The target is a YbdD/YjiX family protein from Roseobacteraceae. Its site is a mostly helical surface with a few loop residues, and the binder is an antibody Fv.

Target sequence: MASGPISSACMASDRRARSRALCGCIQAAADQTLSRSEQRRAVAFYKDPHSAQEIRQSDRERDERFWKAYRAYGDRAERLCR

Starting Fv: VH: QVQLQQSGPGLVKPSGTLSLTCAVSGASITSGNYLSWVRQSPGRGLEWIGGIRHTGRASYSPSLKSRVTMSVDQPKNQFSLHLTSVTAADTAVYYCARYEGWSVYWGQGTLVTVSS VL: DIQLTQSPSSLSVSVGDRVTITCRASQAIINFLAWYQQKPGKAPKLLLYAASNLQSGVPSRFSGSGSGTDFTLTISSLQPEDFATYYCQHFLGGGFFGGGTKVEIK

Modelled complex:
Amino acid sequence: MASGPISSACMASDRRARSRALCGCIQAAADQTLSRSEQRRAVAFYKDPHSAQEIRQSDRERDERFWKAYRAYGDRAERLCR
Amino acid sequence: QVQLQQSGPGLVKPSGTLSLTCAVSGASITSGNYLSWVRQSPGRGLEWIGGIRHTGRASYSPSLKSRVTMSVDQPKNQFSLHLTSVTAADTAVYYCARYEGWSVYWGQGTLVTVSS
Amino acid sequence: DIQLTQSPSSLSVSVGDRVTITCRASQAIINFLAWYQQKPGKAPKLLLYAASNLQSGVPSRFSGSGSGTDFTLTISSLQPEDFATYYCQHFLGGGFFGGGTKVEIK
Repeated sequence: MASGPISSACMASDRRARSRALCGCIQAAADQTLSRSEQRRAVAFYKDPHSAQEIRQSDRERDERFWKAYRAYGDRAERLCR
Repeated sequence: QVQLQQSGPGLVKPSGTLSLTCAVSGASITSGNYLSWVRQSPGRGLEWIGGIRHTGRASYSPSLKSRVTMSVDQPKNQFSLHLTSVTAADTAVYYCARYEGWSVYWGQGTLVTVSS
Repeated sequence: DIQLTQSPSSLSVSVGDRVTITCRASQAIINFLAWYQQKPGKAPKLLLYAASNLQSGVPSRFSGSGSGTDFTLTISSLQPEDFATYYCQHFLGGGFFGGGTKVEIK
């Protein structure tokens, strides 16, 4: 079972949406697609979804690279954790 | 209880500027808040206009970006919308919204009619 | 821009019916999707956030599923107070809304 920032945030979320299996799976997808620092940055989206919107609209190179990695994470999690 | 009270004119002439203000009571505007304007018309349904943070950092709908500005007056605990060069297509009910994470508090709505 | 397509645009249903409303995103949005209920003359009310999480105070007959591009709102047994218009919204680039689904009494 994968553990890390993503699985910890997932387990802390609303009880109905979480499970150990799902939270471990999305952490595994994150380990394949995001650096640990990118994973910590992504955890903020669980609490403030509008920050994802702001980063997507940013022209800063760091934000553009992060967004590309985050989309790869989302695609991998969808395929891996269905 | 957190409440959002909207103010501003309900009638605007074509080519004029639509200006609305949203006053927040029951809580201060903080860094954790996302402040937004949304409008609704029969032909387009709900339409996001833009959002702004307490620092004044804003993002706008691409279709409105050239005509819209938003601002925050943190001492007054208010945020505002300005939409320039209005036409009849801008006639709608305008809502302000205050997000705290996924939770949202809405203003009462203001019907703004663009008419000569 | 990531477009949201809701279907159907309207439903005629009876009290007690199971209602299913879909929302499809033109690109993957992971689970950055919310569902709202709106009654005439009122602001929208948040029902579900992050695709499937029930907002506090919302009855358990409401549920959401999906991730990526295809999302579903389900009302397991429609009640009289559930006749309303339902909207999805995503939070990945502009806060865009679906076109809405009006749920009407048959």

All structures and binding outcomes here are computational predictions, not experimental measurements. H: and L: mark heavy and light chain residues; unprefixed residues belong to the target. Numbering is sequential along each chain. Each variant is compared with the parent sequence, the best design so far.

The first variant swaps H:glycine 101 to alanine and L:glycine 93 to valine. In CDR-H3, H:Gly101 grazes Lys47, Pro49 and His50; in CDR-L3, L:Gly93 grazes Gln53, Arg56 and Gln57. The variant ranks worse. No reliable pose emerges, so crowding or lost loop flexibility is only a guess.

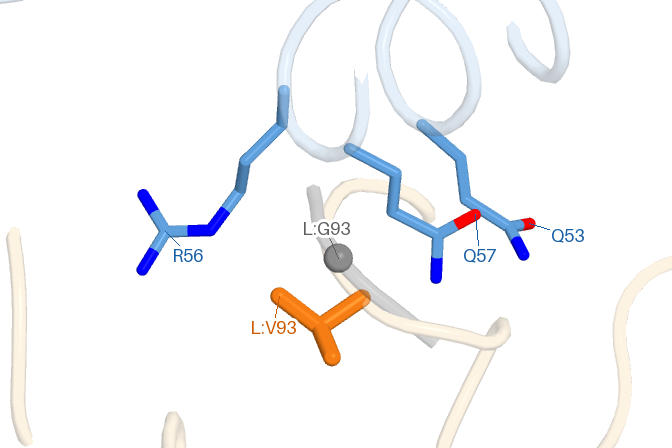
L:glycine 93 to valine beside Gln53, Arg56 and Gln57, with the old residue gray, the new orange and the target's blue. The close-ups each come from a single predicted structure, whose polar contacts are dashed; a bond that most other predictions lack is treated as absent in the text.

Next come H:tyrosine 34 to serine in CDR-H1 and L:asparagine 53 to serine in CDR-L2. The tyrosine rests against His50 and Glu54 and hydrogen-bonds to Gln53, while the asparagine touches Asp14. Computed binding goes up, and both swaps are kept. H:Ser34 retains only His50, and L:Ser53 bonds to the Ser13 backbone. New hydrogen bonds also join L:Ser52 to Asp14 and the L:Gly93 backbone to Gln53. Smaller side chains may let the light chain settle closer, though neither swap is isolated.

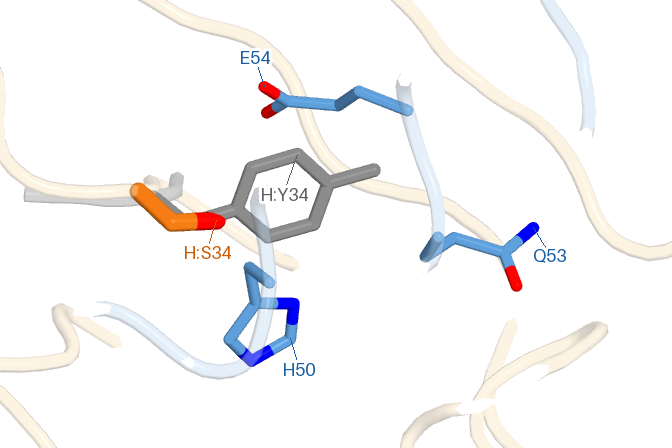
H:tyrosine 34 to serine, with His50, Gln53 and Glu54.

H:glutamate 100 to lysine in CDR-H3 is paired with L:phenylalanine 32 to methionine in CDR-L1. The glutamate has no lasting target contact, and the phenylalanine lies against Phe45. This variant ranks better and becomes the parent sequence. L:Met32 reaches Phe45, Tyr46 and Pro49, H:Ser34 bonds to His50, and L:Ser53 engages Ser13 more fully. Flexible methionine may follow this hydrophobic patch better than a rigid ring. H:Lys100 finds no steady partner, although its charge could contribute.

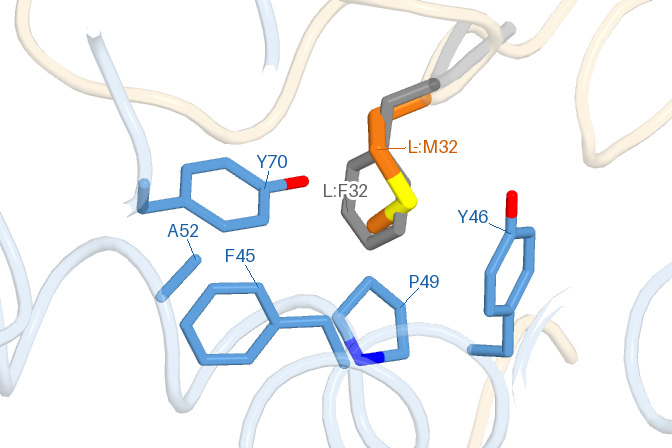
L:phenylalanine 32 to methionine, with Phe45, Tyr46 and Pro49.

H:serine 34 to phenylalanine and L:methionine 32 to phenylalanine change the residues meeting His50 and the Phe45, Tyr46 and Pro49 patch, respectively. Computed binding goes down. H:Phe34 touches His50 without a hydrogen bond, L:Phe32 misses Pro49, and CDR-L3 loses backbone bonds to Arg56 and Gln53. Rings here may hold the neighbouring loop away, consistent with both earlier gains.

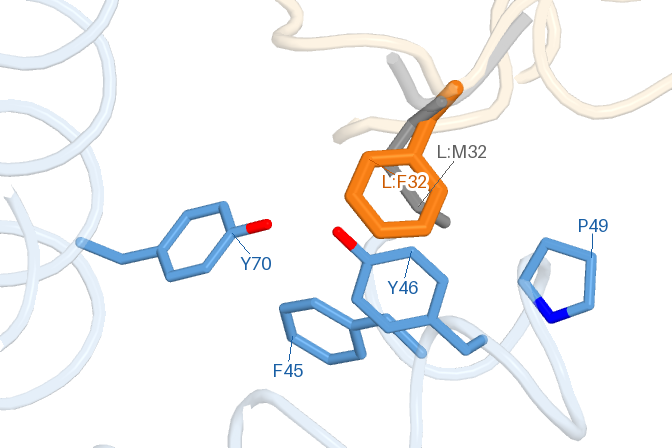
L:methionine 32 to phenylalanine, with Phe45, Tyr46 and Pro49.

The next swaps are L:serine 52 to alanine and L:glycine 93 to serine. L:Ser52 hydrogen-bonds to Asp14 and, through its backbone, Arg16; the glycine's backbone bonds to Gln53. The pair ranks worse. L:Ser93 keeps its bond, but L:Ala52 only skims Asp14, and CDR-L1 loses some packing. Removing a hydroxyl suited to the aspartate may be part of the cost.

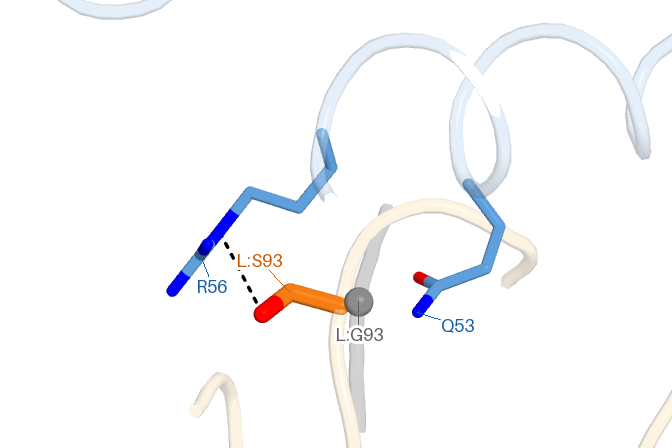
L:glycine 93 to serine, with Gln53 and Arg56.

H:arginine 53 to tyrosine in CDR-H2 accompanies L:leucine 92 to glutamate in CDR-L3. The arginine forms salt bridges with Asp48 and Glu54. The leucine sits against Trp67 and Tyr70, its backbone bonded to Arg56. Computed binding goes down sharply. H:Tyr53 hydrogen-bonds to Asp48 and the Ser51 backbone, while L:Glu92 bonds to Tyr70 and pairs with Arg71 but leaves Trp67. These contacts apparently cannot replace a positive charge between two acids and a hydrophobic group against aromatic rings.

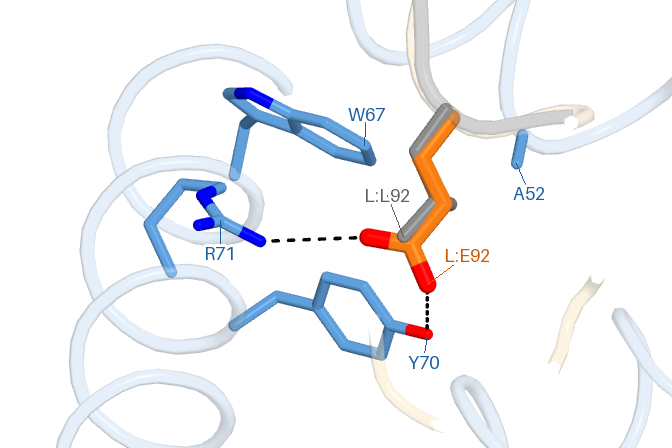
L:leucine 92 to glutamate, with Trp67, Tyr70 and Arg71.

Another variant combines H:arginine 53 to methionine, at the same acidic pair, with L:phenylalanine 91 to glycine, where the ring covers Pro49 and His50. It ranks far worse. The complex has no dependable pose, so the loss of both charge and aromatic surface is a plausible but unconfirmed cause.

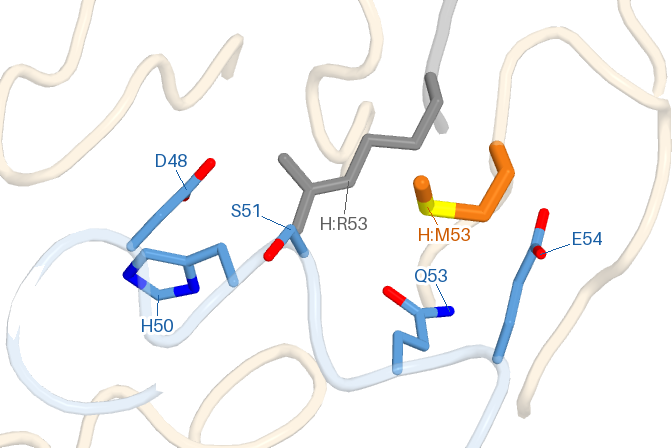
H:arginine 53 to methionine, with Asp48, His50 and Glu54.

L:alanine 28 to lysine comes with L:glycine 94 to asparagine. The alanine, in CDR-L1, fits against Gly74; the glycine, in CDR-L3, brushes Gln53. The swaps are predicted to diminish binding greatly. L:Lys28 forms salt bridges with Asp75 and Glu78, and L:Asn94 bonds to Gln57, but the pose moves, and H:Arg53 loses its packing against Glu54. Accommodating the larger side chains may cost more than their bonds return.

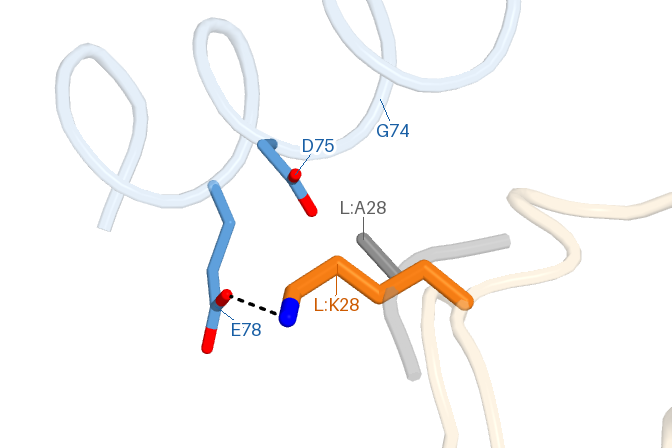
L:alanine 28 to lysine, with Gly74, Asp75 and Glu78.

Next are L:asparagine 31 to histidine and L:alanine 50 to serine. The asparagine lies against Tyr46 and hydrogen-bonds to it, while the alanine just reaches Ser13. The rank is about the same, and the parent sequence stays. Both new residues touch Tyr46 lightly. The L:Ile30 backbone now bonds to that tyrosine, perhaps offsetting contacts lost here and elsewhere.

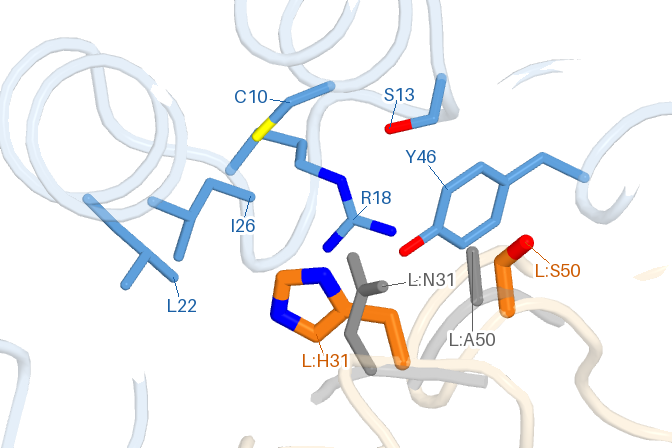
L:asparagine 31 to histidine and L:alanine 50 to serine, with Ser13, Leu22, Ile26 and Tyr46.

H:tyrosine 60 to tryptophan joins L:alanine 28 to serine. The tyrosine's backbone bonds to Gln57, and the alanine meets Gly74. Computed binding hardly moves, so neither is kept. H:Trp60 preserves the bond, which needs no particular side chain. L:Ser28 stays against Gly74 and adds hydrogen bonds there and at Arg71, suggesting room for a small polar residue.

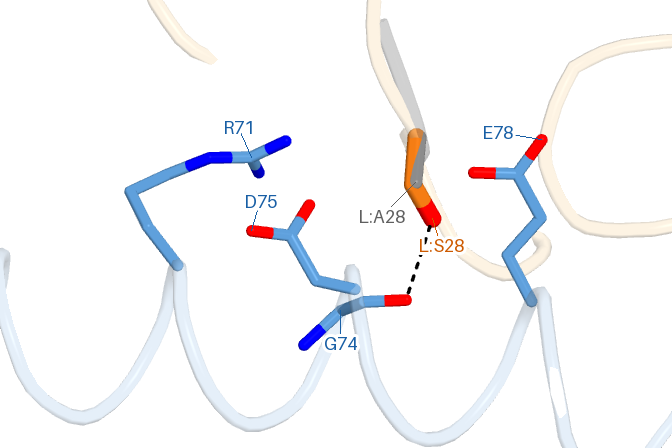
L:alanine 28 to serine, with Arg71 and Gly74.

The following variant carries H:arginine 57 to asparagine and L:glutamine 27 to glutamate. The arginine sits near the similarly charged Arg60, and the glutamine hydrogen-bonds to Arg71. The variant ranks worse. H:Asn57 has no regular partner, L:Glu27 forms salt bridges with Arg56 and Arg71, and L:Ser53 loses some contact with Ser13. The charge changes look favourable, so the contacts do not readily explain this result.

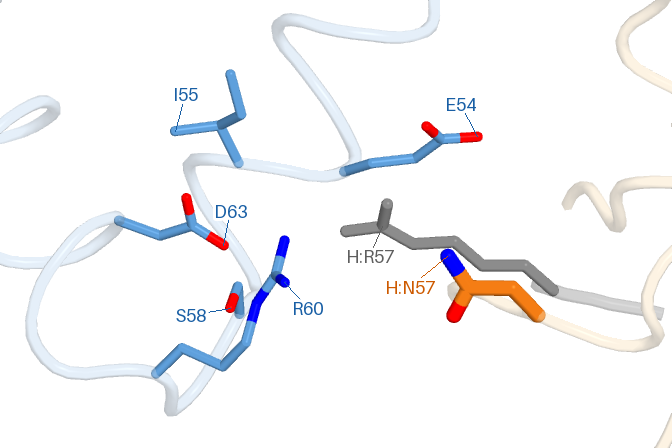
H:arginine 57 to asparagine, with Glu54 and Arg60.

H:serine 36 to arginine is tried with H:arginine 53 to lysine. The serine grazes His50, and H:Arg53 bridges Asp48 and Glu54. Computed binding goes down steeply, with no trustworthy pose to inspect. Lysine may lack the reach and broad bonding group of arginine, or H:Arg36 may crowd the interface.

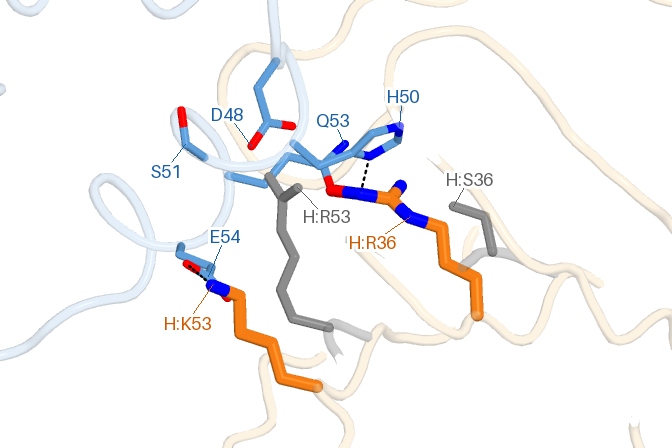
H:arginine 53 to lysine and H:serine 36 to arginine, with Asp48, His50 and Glu54.

Next come L:isoleucine 30 to glycine and L:glycine 94 to threonine. The isoleucine nestles among Ile26, Tyr70, Tyr73 and Gly74, while L:Gly94 skims Gln53. This pair ranks far worse. L:Gly30 holds no steady contact, L:Thr94 adds little, and neighbours lose their packing against Gly74 and Tyr46. A lost hydrophobic anchor is a likely cause, although both variants replacing L:Gly94 fare badly.

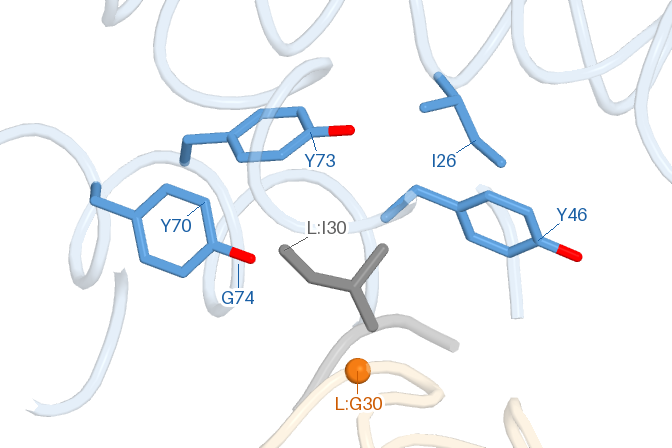
L:isoleucine 30 to glycine, with Ile26, Tyr70, Tyr73 and Gly74.

L:asparagine 31 to arginine is combined with L:serine 53 to asparagine. The outgoing residues touch and hydrogen-bond to Tyr46 and Ser13, respectively. The swaps are predicted to boost binding, and both enter the parent sequence. L:Arg31 bonds to Ser13, while L:Asn53 touches Ser13 and bonds to the Asp14 backbone. Tyr46 gains packing from H:Trp102 and a bond from the L:Ile30 backbone, though that isoleucine leaves Ile26 and Tyr70, and H:Ser34 loses its His50 bond. Arginine's reach may help secure the Ser13 loop, but its share cannot be separated.

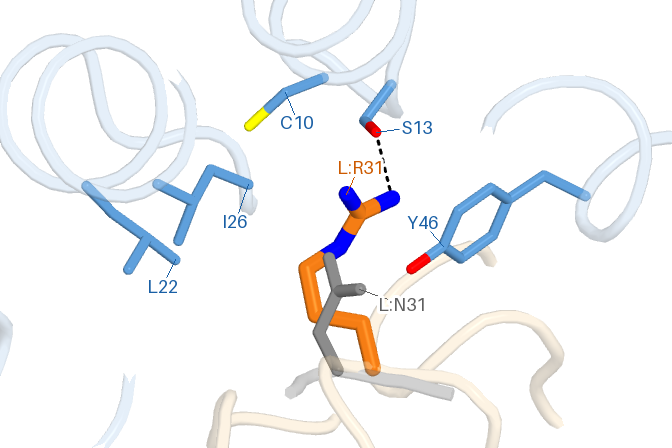
L:asparagine 31 to arginine, with Ser13 and Tyr46.

H:arginine 53 to histidine accompanies L:isoleucine 30 to methionine. The arginine still pairs with Asp48 and Glu54; the isoleucine meets Tyr73 and Gly74, its backbone bonded to Tyr46. Computed binding goes down. L:Met30 keeps that bond and lies against Tyr70, Tyr73 and Ala77, but H:His53 scarcely reaches Glu54. The missing salt bridges are the likelier cause, histidine being shorter and mostly neutral.

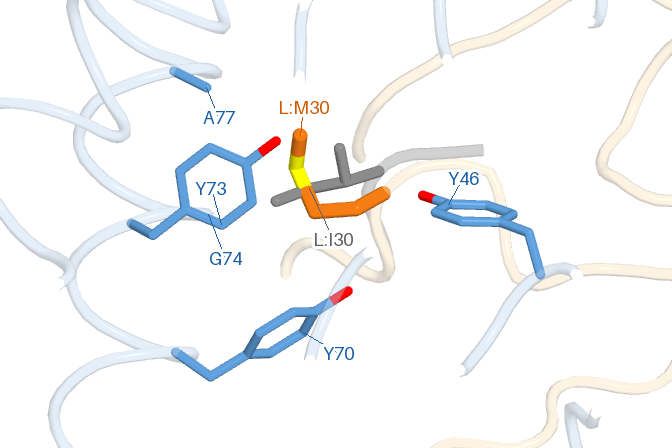
L:isoleucine 30 to methionine, with Tyr46, Tyr70, Tyr73 and Ala77.

H:serine 36 to glutamine and L:leucine 54 to tryptophan replace residues in glancing contact, the former with His50 and the latter with Asp14 and Arg16. The rank is essentially unchanged, and the parent sequence stands. H:Gln36 now rests against His50, and L:Trp54 covers Asp14, Arg16 and Ala17. Covering polar surface without new hydrogen bonds may bring little benefit.

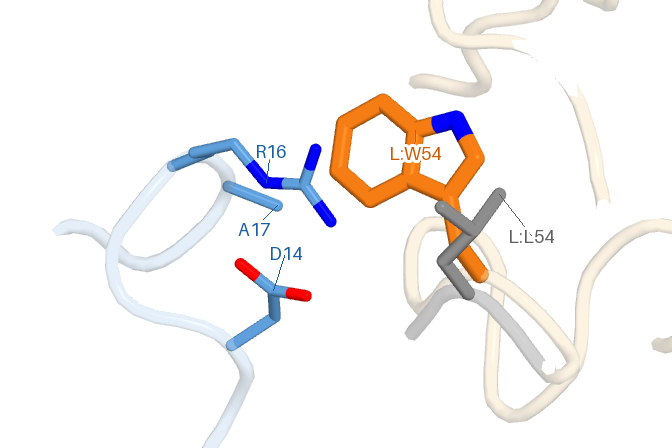
L:leucine 54 to tryptophan, with Asp14, Arg16 and Ala17.

H:arginine 57 to lysine is paired with L:isoleucine 30 to valine. In this parent sequence the arginine forms a salt bridge with Glu54, and the isoleucine contacts Tyr46, Tyr73 and Gly74. Computed binding stays about level, and neither swap is adopted. H:Lys57 loses the bridge, suggesting that it is dispensable. L:Val30 keeps the backbone bond to Tyr46 and fits against Ile26 and Tyr73, apparently supplying enough hydrophobic surface.

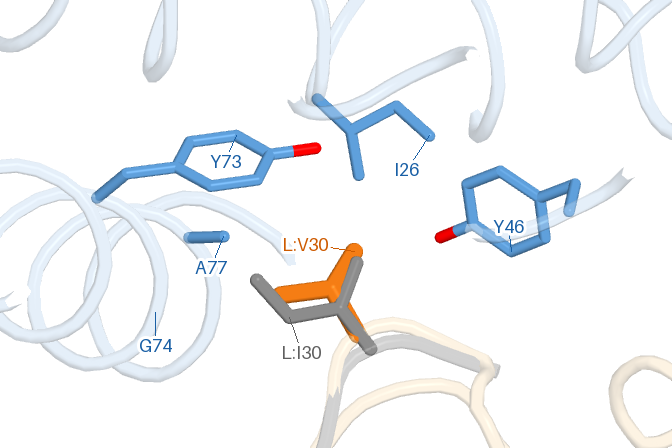
L:isoleucine 30 to valine, with Ile26, Tyr46 and Tyr73.

H:arginine 53 to leucine comes with H:tyrosine 99 to alanine in CDR-H3. The arginine spans Asp48 and Glu54, and the tyrosine leans on His50. The variant ranks far worse. H:Leu53 still touches Glu54 and H:Ala99 still touches His50, but the salt bridges vanish and the binder shifts, losing the H:Trp48 contact with Gln53 and backbone bonds to Gln57 and Tyr46. The charge, the ring or both probably help set the orientation.

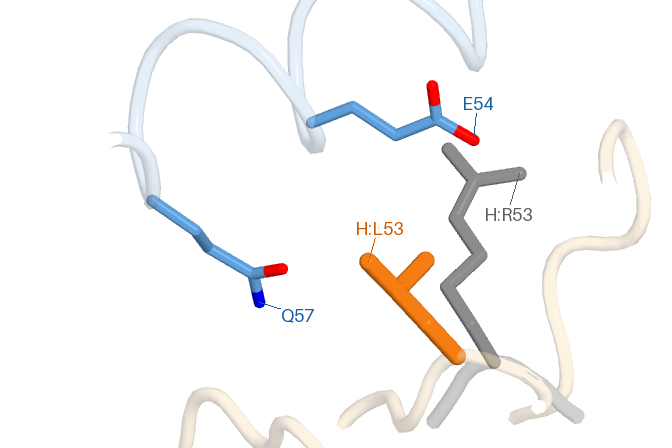
H:arginine 53 to leucine, with Glu54 and Gln57 and the old binder laid onto the new pose.

The best design overall carries H:tyrosine 34 to serine, H:glutamate 100 to lysine, L:asparagine 31 to arginine and L:phenylalanine 32 to methionine, with L:Asn53 restored. It ranks far better than the start, and its interface is predicted with confidence.

Final Fv: VH: QVQLQQSGPGLVKPSGTLSLTCAVSGASITSGNSLSWVRQSPGRGLEWIGGIRHTGRASYSPSLKSRVTMSVDQPKNQFSLHLTSVTAADTAVYYCARYKGWSVYWGQGTLVTVSS VL: DIQLTQSPSSLSVSVGDRVTITCRASQAIIRMLAWYQQKPGKAPKLLLYAASNLQSGVPSRFSGSGSGTDFTLTISSLQPEDFATYYCQHFLGGGFFGGGTKVEIK

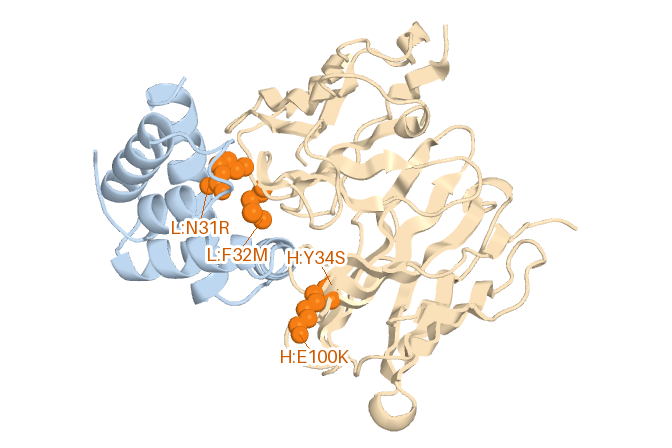
The final complex, with the target pale blue, the binder pale orange and side chains that differ from the start as orange spheres.

Against this target, the predictions most consistently favor H:Arg53 between Asp48 and Glu54. Every variant replacing it ranks worse, even with lysine, although all swaps come in pairs and single-residue preferences remain inferences. The predictions also favor hydrophobic coverage of the helices: an aliphatic residue such as L:Ile30 or L:Val30 near Tyr73, flexible L:Met32 across Phe45, Tyr46 and Pro49, and L:Leu92 against Trp67 and Tyr70. Around Pro49 and His50, the preferred arrangement keeps the rings of L:Phe91, H:Tyr99 and H:Trp102 with a small H:Ser34. The Ser13 and Asp14 loop suits hydrogen-bonding partners, namely L:Arg31, L:Ser52 and either L:Asn53 or L:Ser53.

The predictions argue against stripping these anchors, putting rings in place of H:Ser34 and L:Met32, placing a long side chain at L:Ala28, or enlarging H:Gly101, L:Gly93 and L:Gly94. They favor preserving the pose and its central contacts over adding salt bridges or bulk around the edge.